Redesigning a nanobody against a Bacillales helix-turn-helix protein

The starting design is a nanobody (VHH) modelled against a helix-turn-helix family protein from Bacillales, possibly just one domain of it.

Target: MSNKRENLIILRGEKSRREIAAILEITPQMLGAIERGSRTPSLNLAKKIADLYNKPIDDIFFNLKGNEMCLL

Starting nanobody: QVQLVESGGGLVQAGGSLRLSCTASGRSFSILSMAWFRQAPGKERDRVSAISWRTGTTWYHDSVKGRFTISRDNAKNTVYLQMNSLKPEDTAVYYCAALTVDHDRGDAVEVYWGQGTQVTVSS

Structure prediction before any mutation:
């Protein structure tokens, strides 16, 4: 089982990491690391991510494999 | 590092009640929210209920609304789950989870999990 934040990848959908990272004012590399679970966002960045996807911070960062954020 | 210790699980007859508790302890952290998840054999872990630490705003999975009540005691860093009108389908390992800010790591947002406590509801 990976530390991957799969719900973030699902929420980004077909948009590129470059597009989302630009909106968040971070590098695509940083966004990729957060999505892979190799880096943990600060509270301020976590709030920006939650606001971007219009989801409560809990829904994003209680990072469970597939079962809590079933966005079909 | 934050440790979560759950208690209150057990065996109960259908229609019965149990109260779970979970205490967070550690150094240099703040709690954003706490939640209860459950996992039945062969199933994925599902969020049962959650509570915002600052506001007390609650969330419940539809399958438990009206039967389960989440509450918190901010001074004790403790979350509770009162489970009433229990059904056999509530049988699962129940996990406490905390969404925290780690002040020693640049206010990083972290998730911590308890070891789980078994709840078994017999018919």
């Amino acid at each position: 089982m990976s530390n991957k934040r799969e719900n973030l990848i699902i929420l980004r959908g077909e948009k590129s990491r470059r597009e989302i990272a630009a909106i968040l004012e971070i590098t695509p590399q940083m966004l990729g690391a957060i999505e892979r679970g190799s880096r943990t966002p600060s509270l301020n960045l976590a709030k920006k991510i939650a606001d971007l996807y219009n989801k409560p911070i809990d829904d994003i960062f209680f990072n469970l494999k597939g079962n809590e954020m079933c966005l079909l | 590092q934050v440790q979560l210790v759950e208690s209150g699980g057990g065996l109960v007859q259908a229609g019965g009640s149990l109260r779970l508790s979970c205490t967070a302890s550690g150094r240099s952290f703040s709690i954003l929210s706490m939640a209860w998840f459950r996992q039945a054999p062969g199933k994925e872990r599902d969020r049962v209920s959650a509570i915002s630490w600052r506001t007390g705003t609650t969330w419940y999975h539809d399958s438990v609304k009206g039967r389960f009540t989440i509450s918190r005691d901010n001074a004790k860093n403790t979350v509770y789950l009162q489970m009433n009108s229990l059904k056999p389908e509530d049988t699962a390992v129940y996990y406490c989870a905390a969404l925290t800010v780690d002040h020693d790591r640049g206010d990083a947002v972290e998730v911590y999990w308890g070891q789980g406590t078994q709840v078994t509801v017999s018919s």

All structures and binding effects here are computed, not measured, and may be mistaken. Numbering runs sequentially along each chain rather than following an antibody scheme.

The nanobody leans mainly on CDR3, where D107 and V109 form backbone-to-backbone hydrogen bonds with target L43 and P41, respectively. Binder L32, V101 and V109 surround target L43, while binder A35, F37, A97, L99 and V111 gather around target F62. Binder S33 hydrogen-bonds to target D58, and several framework residues cover target L64. This design is the first running best, and every mutation is in the nanobody.

1. Changing S to T at position 33 and D to N at position 107 is predicted to be harmless but no gain, so the starting design stays. In CDR1, threonine trades the hydrogen bond to target D58 for packing against D58 and F62. Binder N107 keeps the backbone bond to target L43.

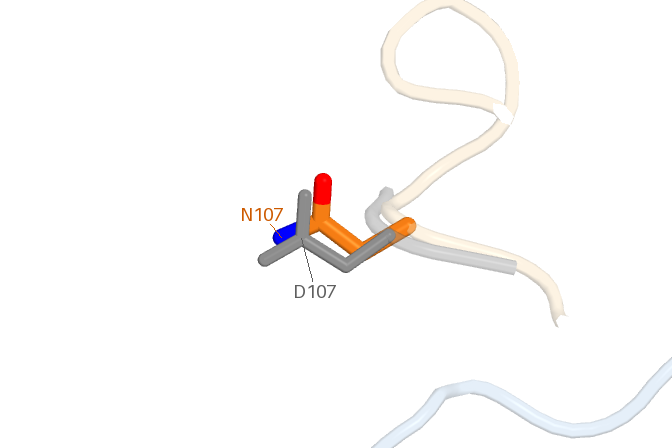
D to N at position 107, old side chain gray and new orange; target residues, blue in close-ups, are too distant to appear here. Only one of the repeated predictions is pictured each time, with dashes for its possible hydrogen bonds; the text counts only contacts that most of the models share.

2. With G to N at position 106, predicted affinity is essentially unchanged, and the mutation is left behind. Either residue only grazes target S42, so the added amide appears to find little to do in this part of CDR3.

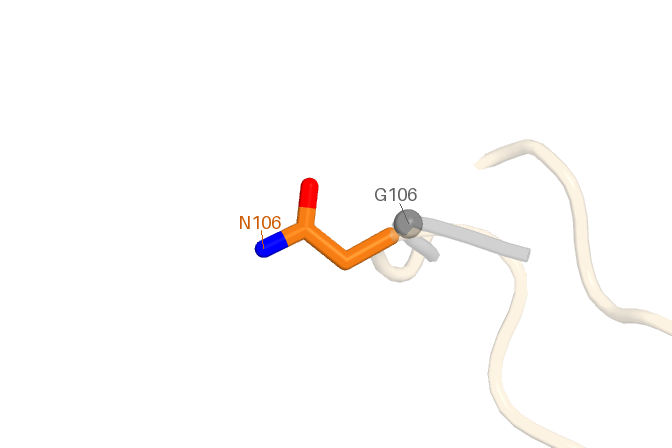
G to N at position 106, with no target residue near enough to draw.

3. This variant combines S to A at position 33, V to L at position 101 and D to T at position 107. It comes out far behind in the prediction and cannot be placed reliably on the target. Alanine lacks the hydroxyl that bonded to target D58, and leucine may crowd target L43, but the effects cannot be separated.

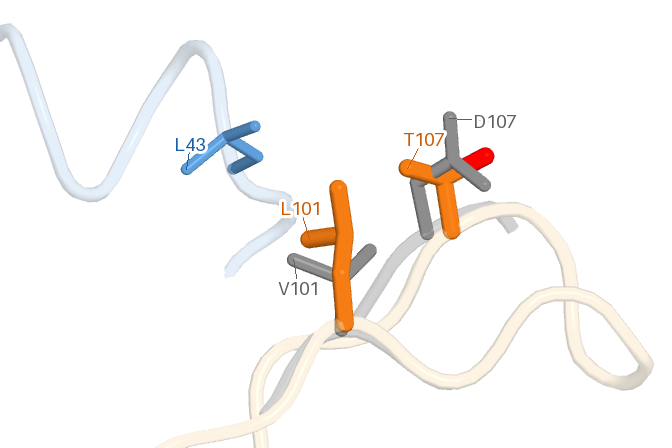
D to T at position 107 and V to L at position 101, overlaid on the earlier pose with target L43.

4. Together, A to S at position 97 and V to I at position 109 are expected to help, and this variant becomes the running best. Binder S97 still rests against target F62. I109 keeps valine's backbone bond and its contacts with target L43, A46 and F61, and adds packing against P41, suggesting that the extra carbon fills hydrophobic space. Elsewhere, binder S33 gains contact with target F62 as binder F37 loses it, and a salt bridge from binder D46 to target K65 appears as one from binder R47 to target D59 disappears.

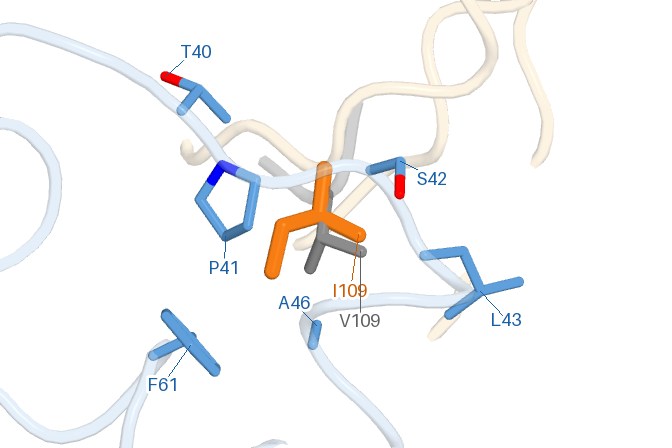
V to I at position 109, with target T40, P41, S42, L43, A46 and F61.

5. After S to W at position 33 and E to Q at position 110, the modelled interaction gets much weaker, with no dependable pose. The old residues hydrogen-bonded to target D58 and T40, respectively. Glutamine is close to glutamate in size, so bulky tryptophan is the likelier cause.

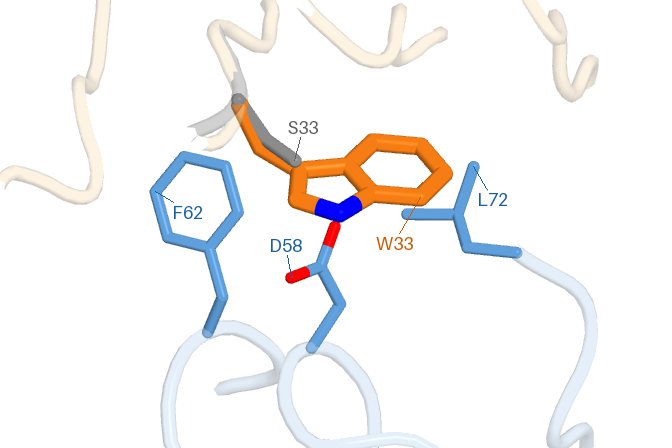
S to W at position 33, overlaid on the earlier pose with target D58, F62 and L72.

6. Pairing L to I at position 99 with I to P at position 109 is predicted to be very harmful, and the placement becomes uncertain. Proline has no backbone NH, which could break the pairing with target P41. Isoleucine branches earlier than leucine and may also fit less well against target F61 and F62.

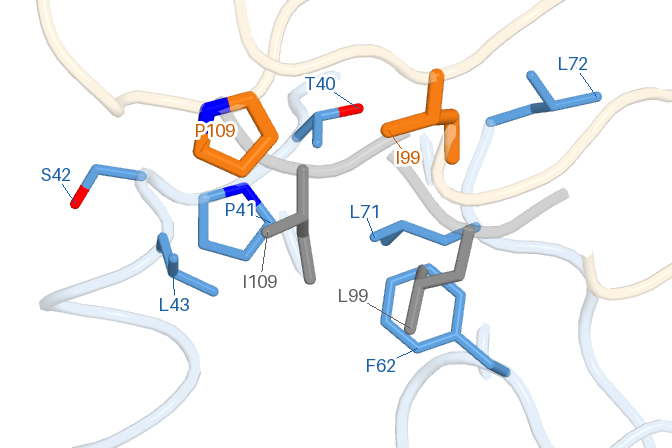
I to P at position 109 and L to I at position 99, with target residues including P41, L43 and F62.

7. On its own, D to N at position 107 comes out level with the running best and is not kept. The bond to target L43 persists, and binder R45 picks up contact with target L64. Because position 107 bonds through its backbone, its charge probably matters little.

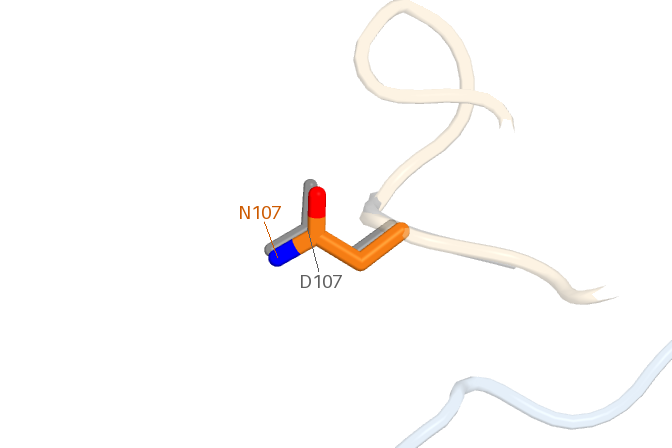
D to N at position 107, with no target residue within drawing range.

8. Mutating S to V at position 33 and L to F at position 99 leaves predicted affinity far lower, without a trustworthy pose. Both original residues touch target D58 and F62. Losing a hydroxyl while adding a rigid ring may disrupt this shared patch, though neither mutation is isolated.

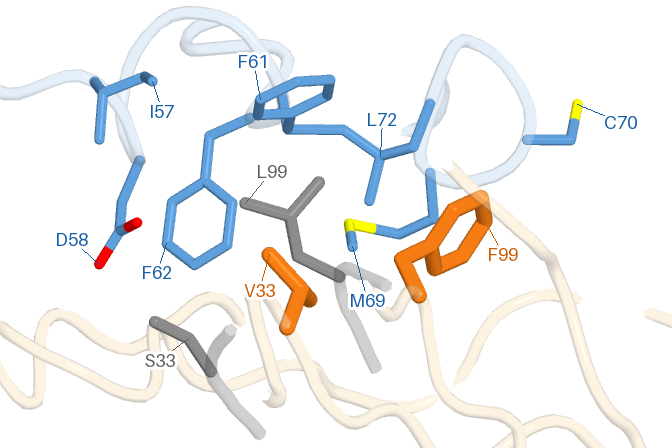
L to F at position 99 and S to V at position 33, with target residues including I57, D58, F61 and F62.

9. S to Y at position 33 with I to V at position 109 is expected to hurt badly, and no convincing pose emerges. The starting design accommodated valine at 109, so suspicion falls on fitting a tyrosine ring where serine met target D58 and F62.

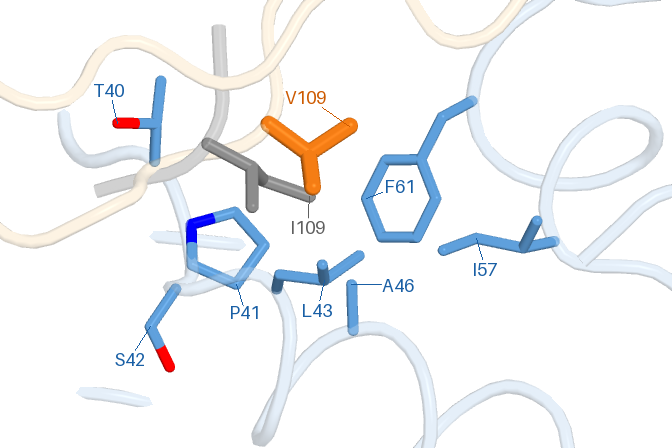
I to V at position 109, with target residues including P41, L43, A46 and F61.

10. Here the mutations are A to F at position 50, W to V at position 59 and L to V at position 99. The variant falls far behind in the prediction, its placement unresolved. In CDR2, A50 only brushed target L72 and W59 had no lasting contact. Shortening L99 could loosen the packing against target F61 and F62, but the large size changes in CDR2 could also disturb the nanobody itself.

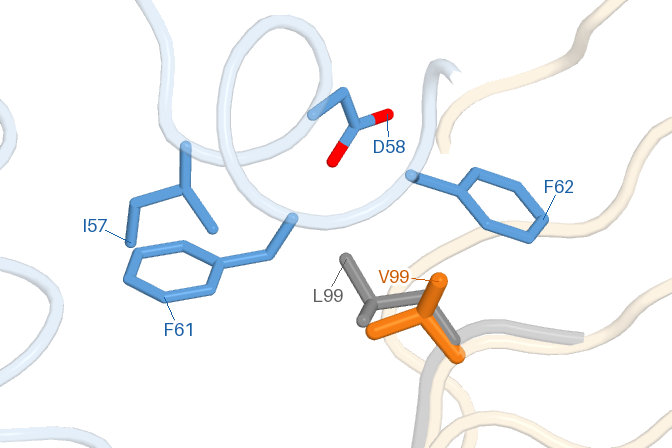
L to V at position 99, overlaid on the earlier pose with target I57, D58, F61 and F62.

11. With S to K at position 52, predicted affinity is higher, giving a new running best. This CDR2 serine had no steady partner, whereas lysine just reaches target D58. Attraction between opposite charges is a plausible reason, although the contact is marginal and a salt bridge between binder E44 and target K65 is lost.

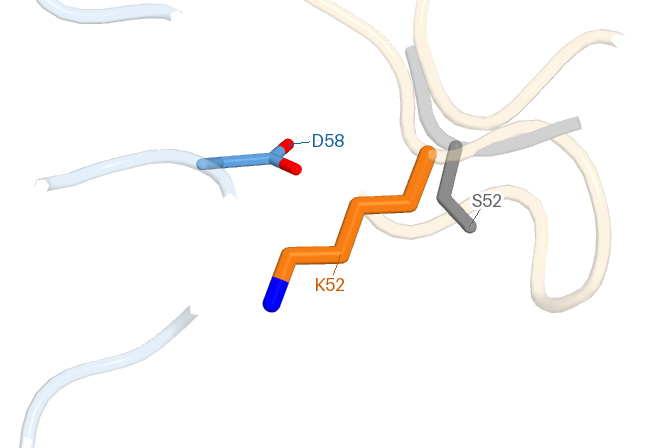
S to K at position 52, with target D58.

12. The single mutation S to R at position 33 is predicted to be strongly harmful. Serine's hydrogen bond to target D58 and packing against F62 give way to an uncertain pose. Arginine's charge should suit D58, so its size is the more likely obstacle.

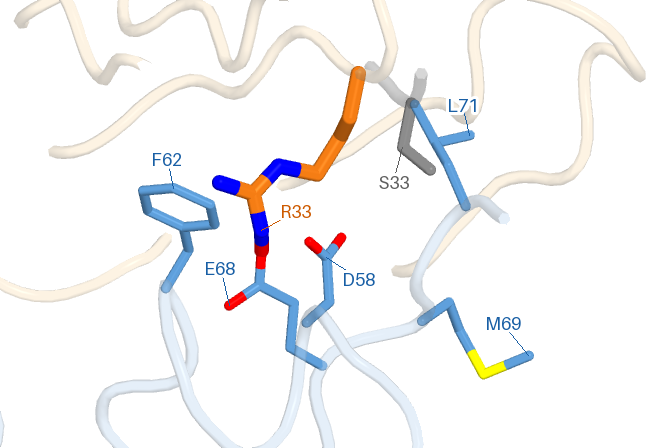
S to R at position 33, with target D58, F62, E68, M69 and L71.

13. Changing V to W at position 111 leaves the modelled interaction about as strong, so valine stays. Valine touches target F62, while tryptophan spreads across F61, F62, N63 and L64, and binder R45 also gains contact with target L64. There seems to be room for a ring here, but the wider contact brings no predicted benefit.

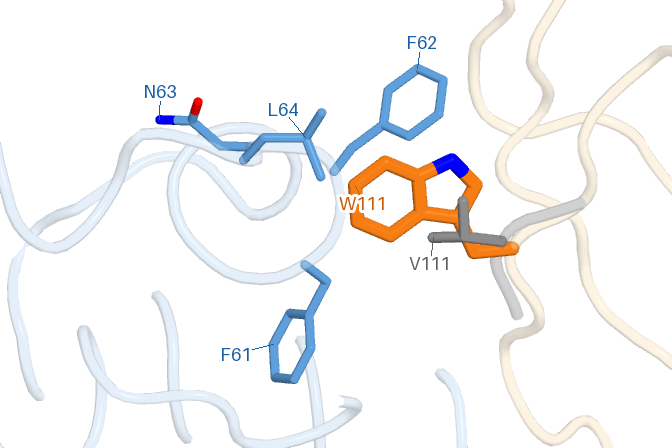
V to W at position 111, with target F61, F62, N63 and L64.

14. The combination of S to A at position 97, A to S at position 108 and E to Q at position 110 is predicted to be neutral and is not adopted. Binder A97 still meets target F62, binder S108 only skims target T40 to S42, and binder Q110 touches target T40 without the former hydrogen bond. Unless effects cancel, neither that bond nor the hydroxyl at 97 contributes much.

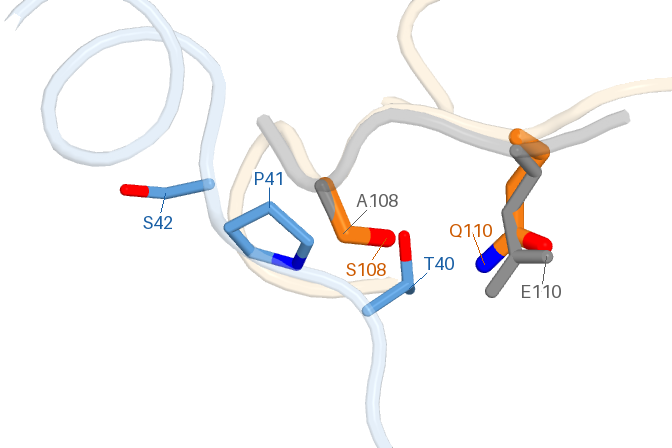
A to S at position 108 and E to Q at position 110, with target T40, P41 and S42.

15. With A to S at position 50, D to N at position 102 and A to L at position 108, the modelled interaction gets stronger, and all three enter the running best. Leucine extends alanine's packing from target T40 to S42 as well, although binder I109 loses touch with target A46. Positions 50 and 102 have no steady target contact before or after. Leucine offers the most visible explanation, but it is not tested alone.

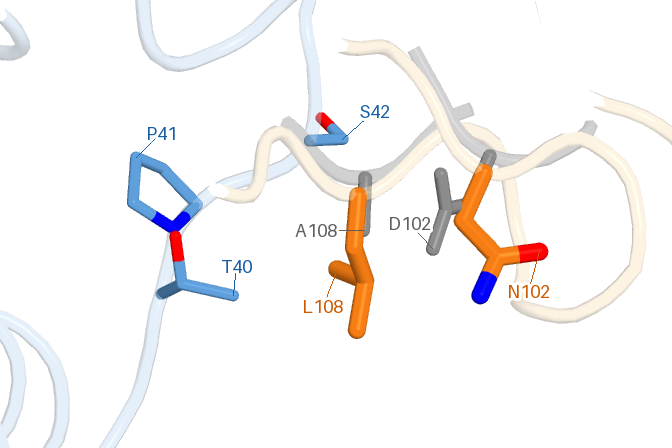
A to L at position 108 and D to N at position 102, with target T40, P41 and S42.

16. A variant with G to Q at position 106, L to T at position 108 and I to H at position 109 has much lower predicted affinity and no reliable pose. Polar histidine probably suits target P41, L43 and F61 less well than isoleucine does, and threonine may give up leucine's reach across target T40 and S42.

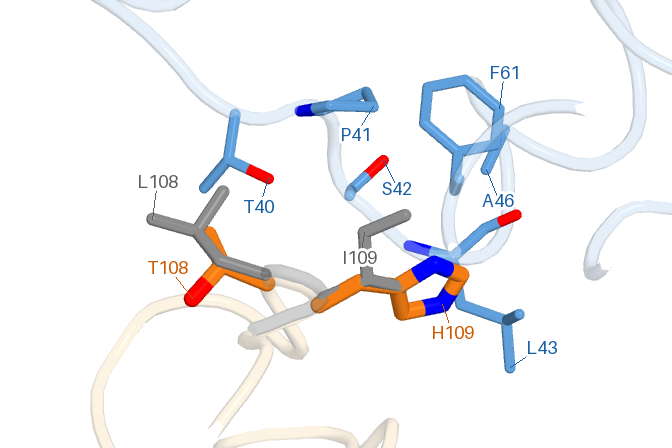
I to H at position 109 and L to T at position 108, overlaid on the earlier pose with target T40 to L43, A46 and F61.

17. S to R at position 97 is expected to hurt greatly, and the model cannot place the variant with confidence. Both serine and alanine fit against target F62 here, which suggests a space too tight for a long, charged side chain.

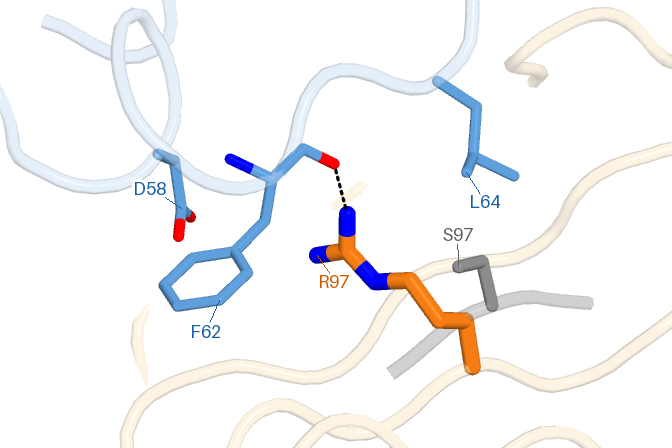
S to R at position 97, with target D58, F62 and L64.

The best design overall is variant 15: QVQLVESGGGLVQAGGSLRLSCTASGRSFSILSMAWFRQAPGKERDRVSSIKWRTGTTWYHDSVKGRFTISRDNAKNTVYLQMNSLKPEDTAVYYCSALTVNHDRGDLIEVYWGQGTQVTVSS

It differs from the start in carrying S50, K52, S97, N102, L108 and I109. It comes out far ahead of the starting design in the prediction, with moderate confidence in its modelled interface.

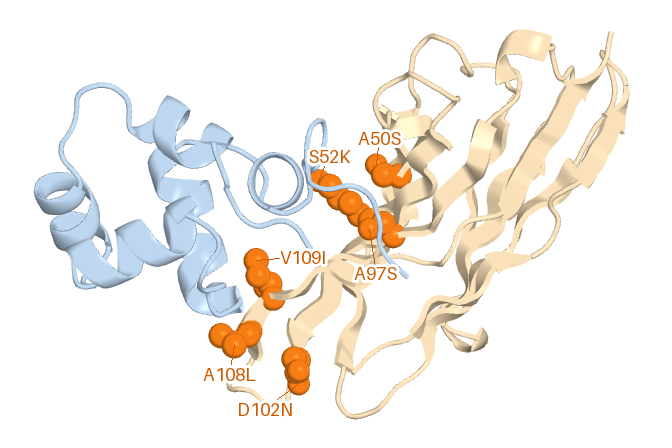
The final complex, with the target pale blue, the nanobody pale orange and the side chains that differ from the start as orange spheres.

Against this target, the predictions favor a binder that covers the hydrophobic target residues L43, F61, F62 and L64 while pairing its CDR3 backbone with target P41 and L43. Binder L32, A35, L99, V101, I109, V111 and W113 supply most of that cover. Position 109 suits a branched aliphatic residue, and the best design has leucine at both 99 and 108, although these three positions are only mutated in combinations. Binder positions 33 and 97 appear to need small side chains: serine or threonine at 33, and serine or alanine at 97. Lysine is favored at 52, within reach of target D58, while 106 and 107 tolerate asparagine and 111 tolerates tryptophan without predicted gain. The predictions argue against arginine at 33 or 97 and, less directly, against aromatic rings at 33, replacing L99, and proline or histidine at 109.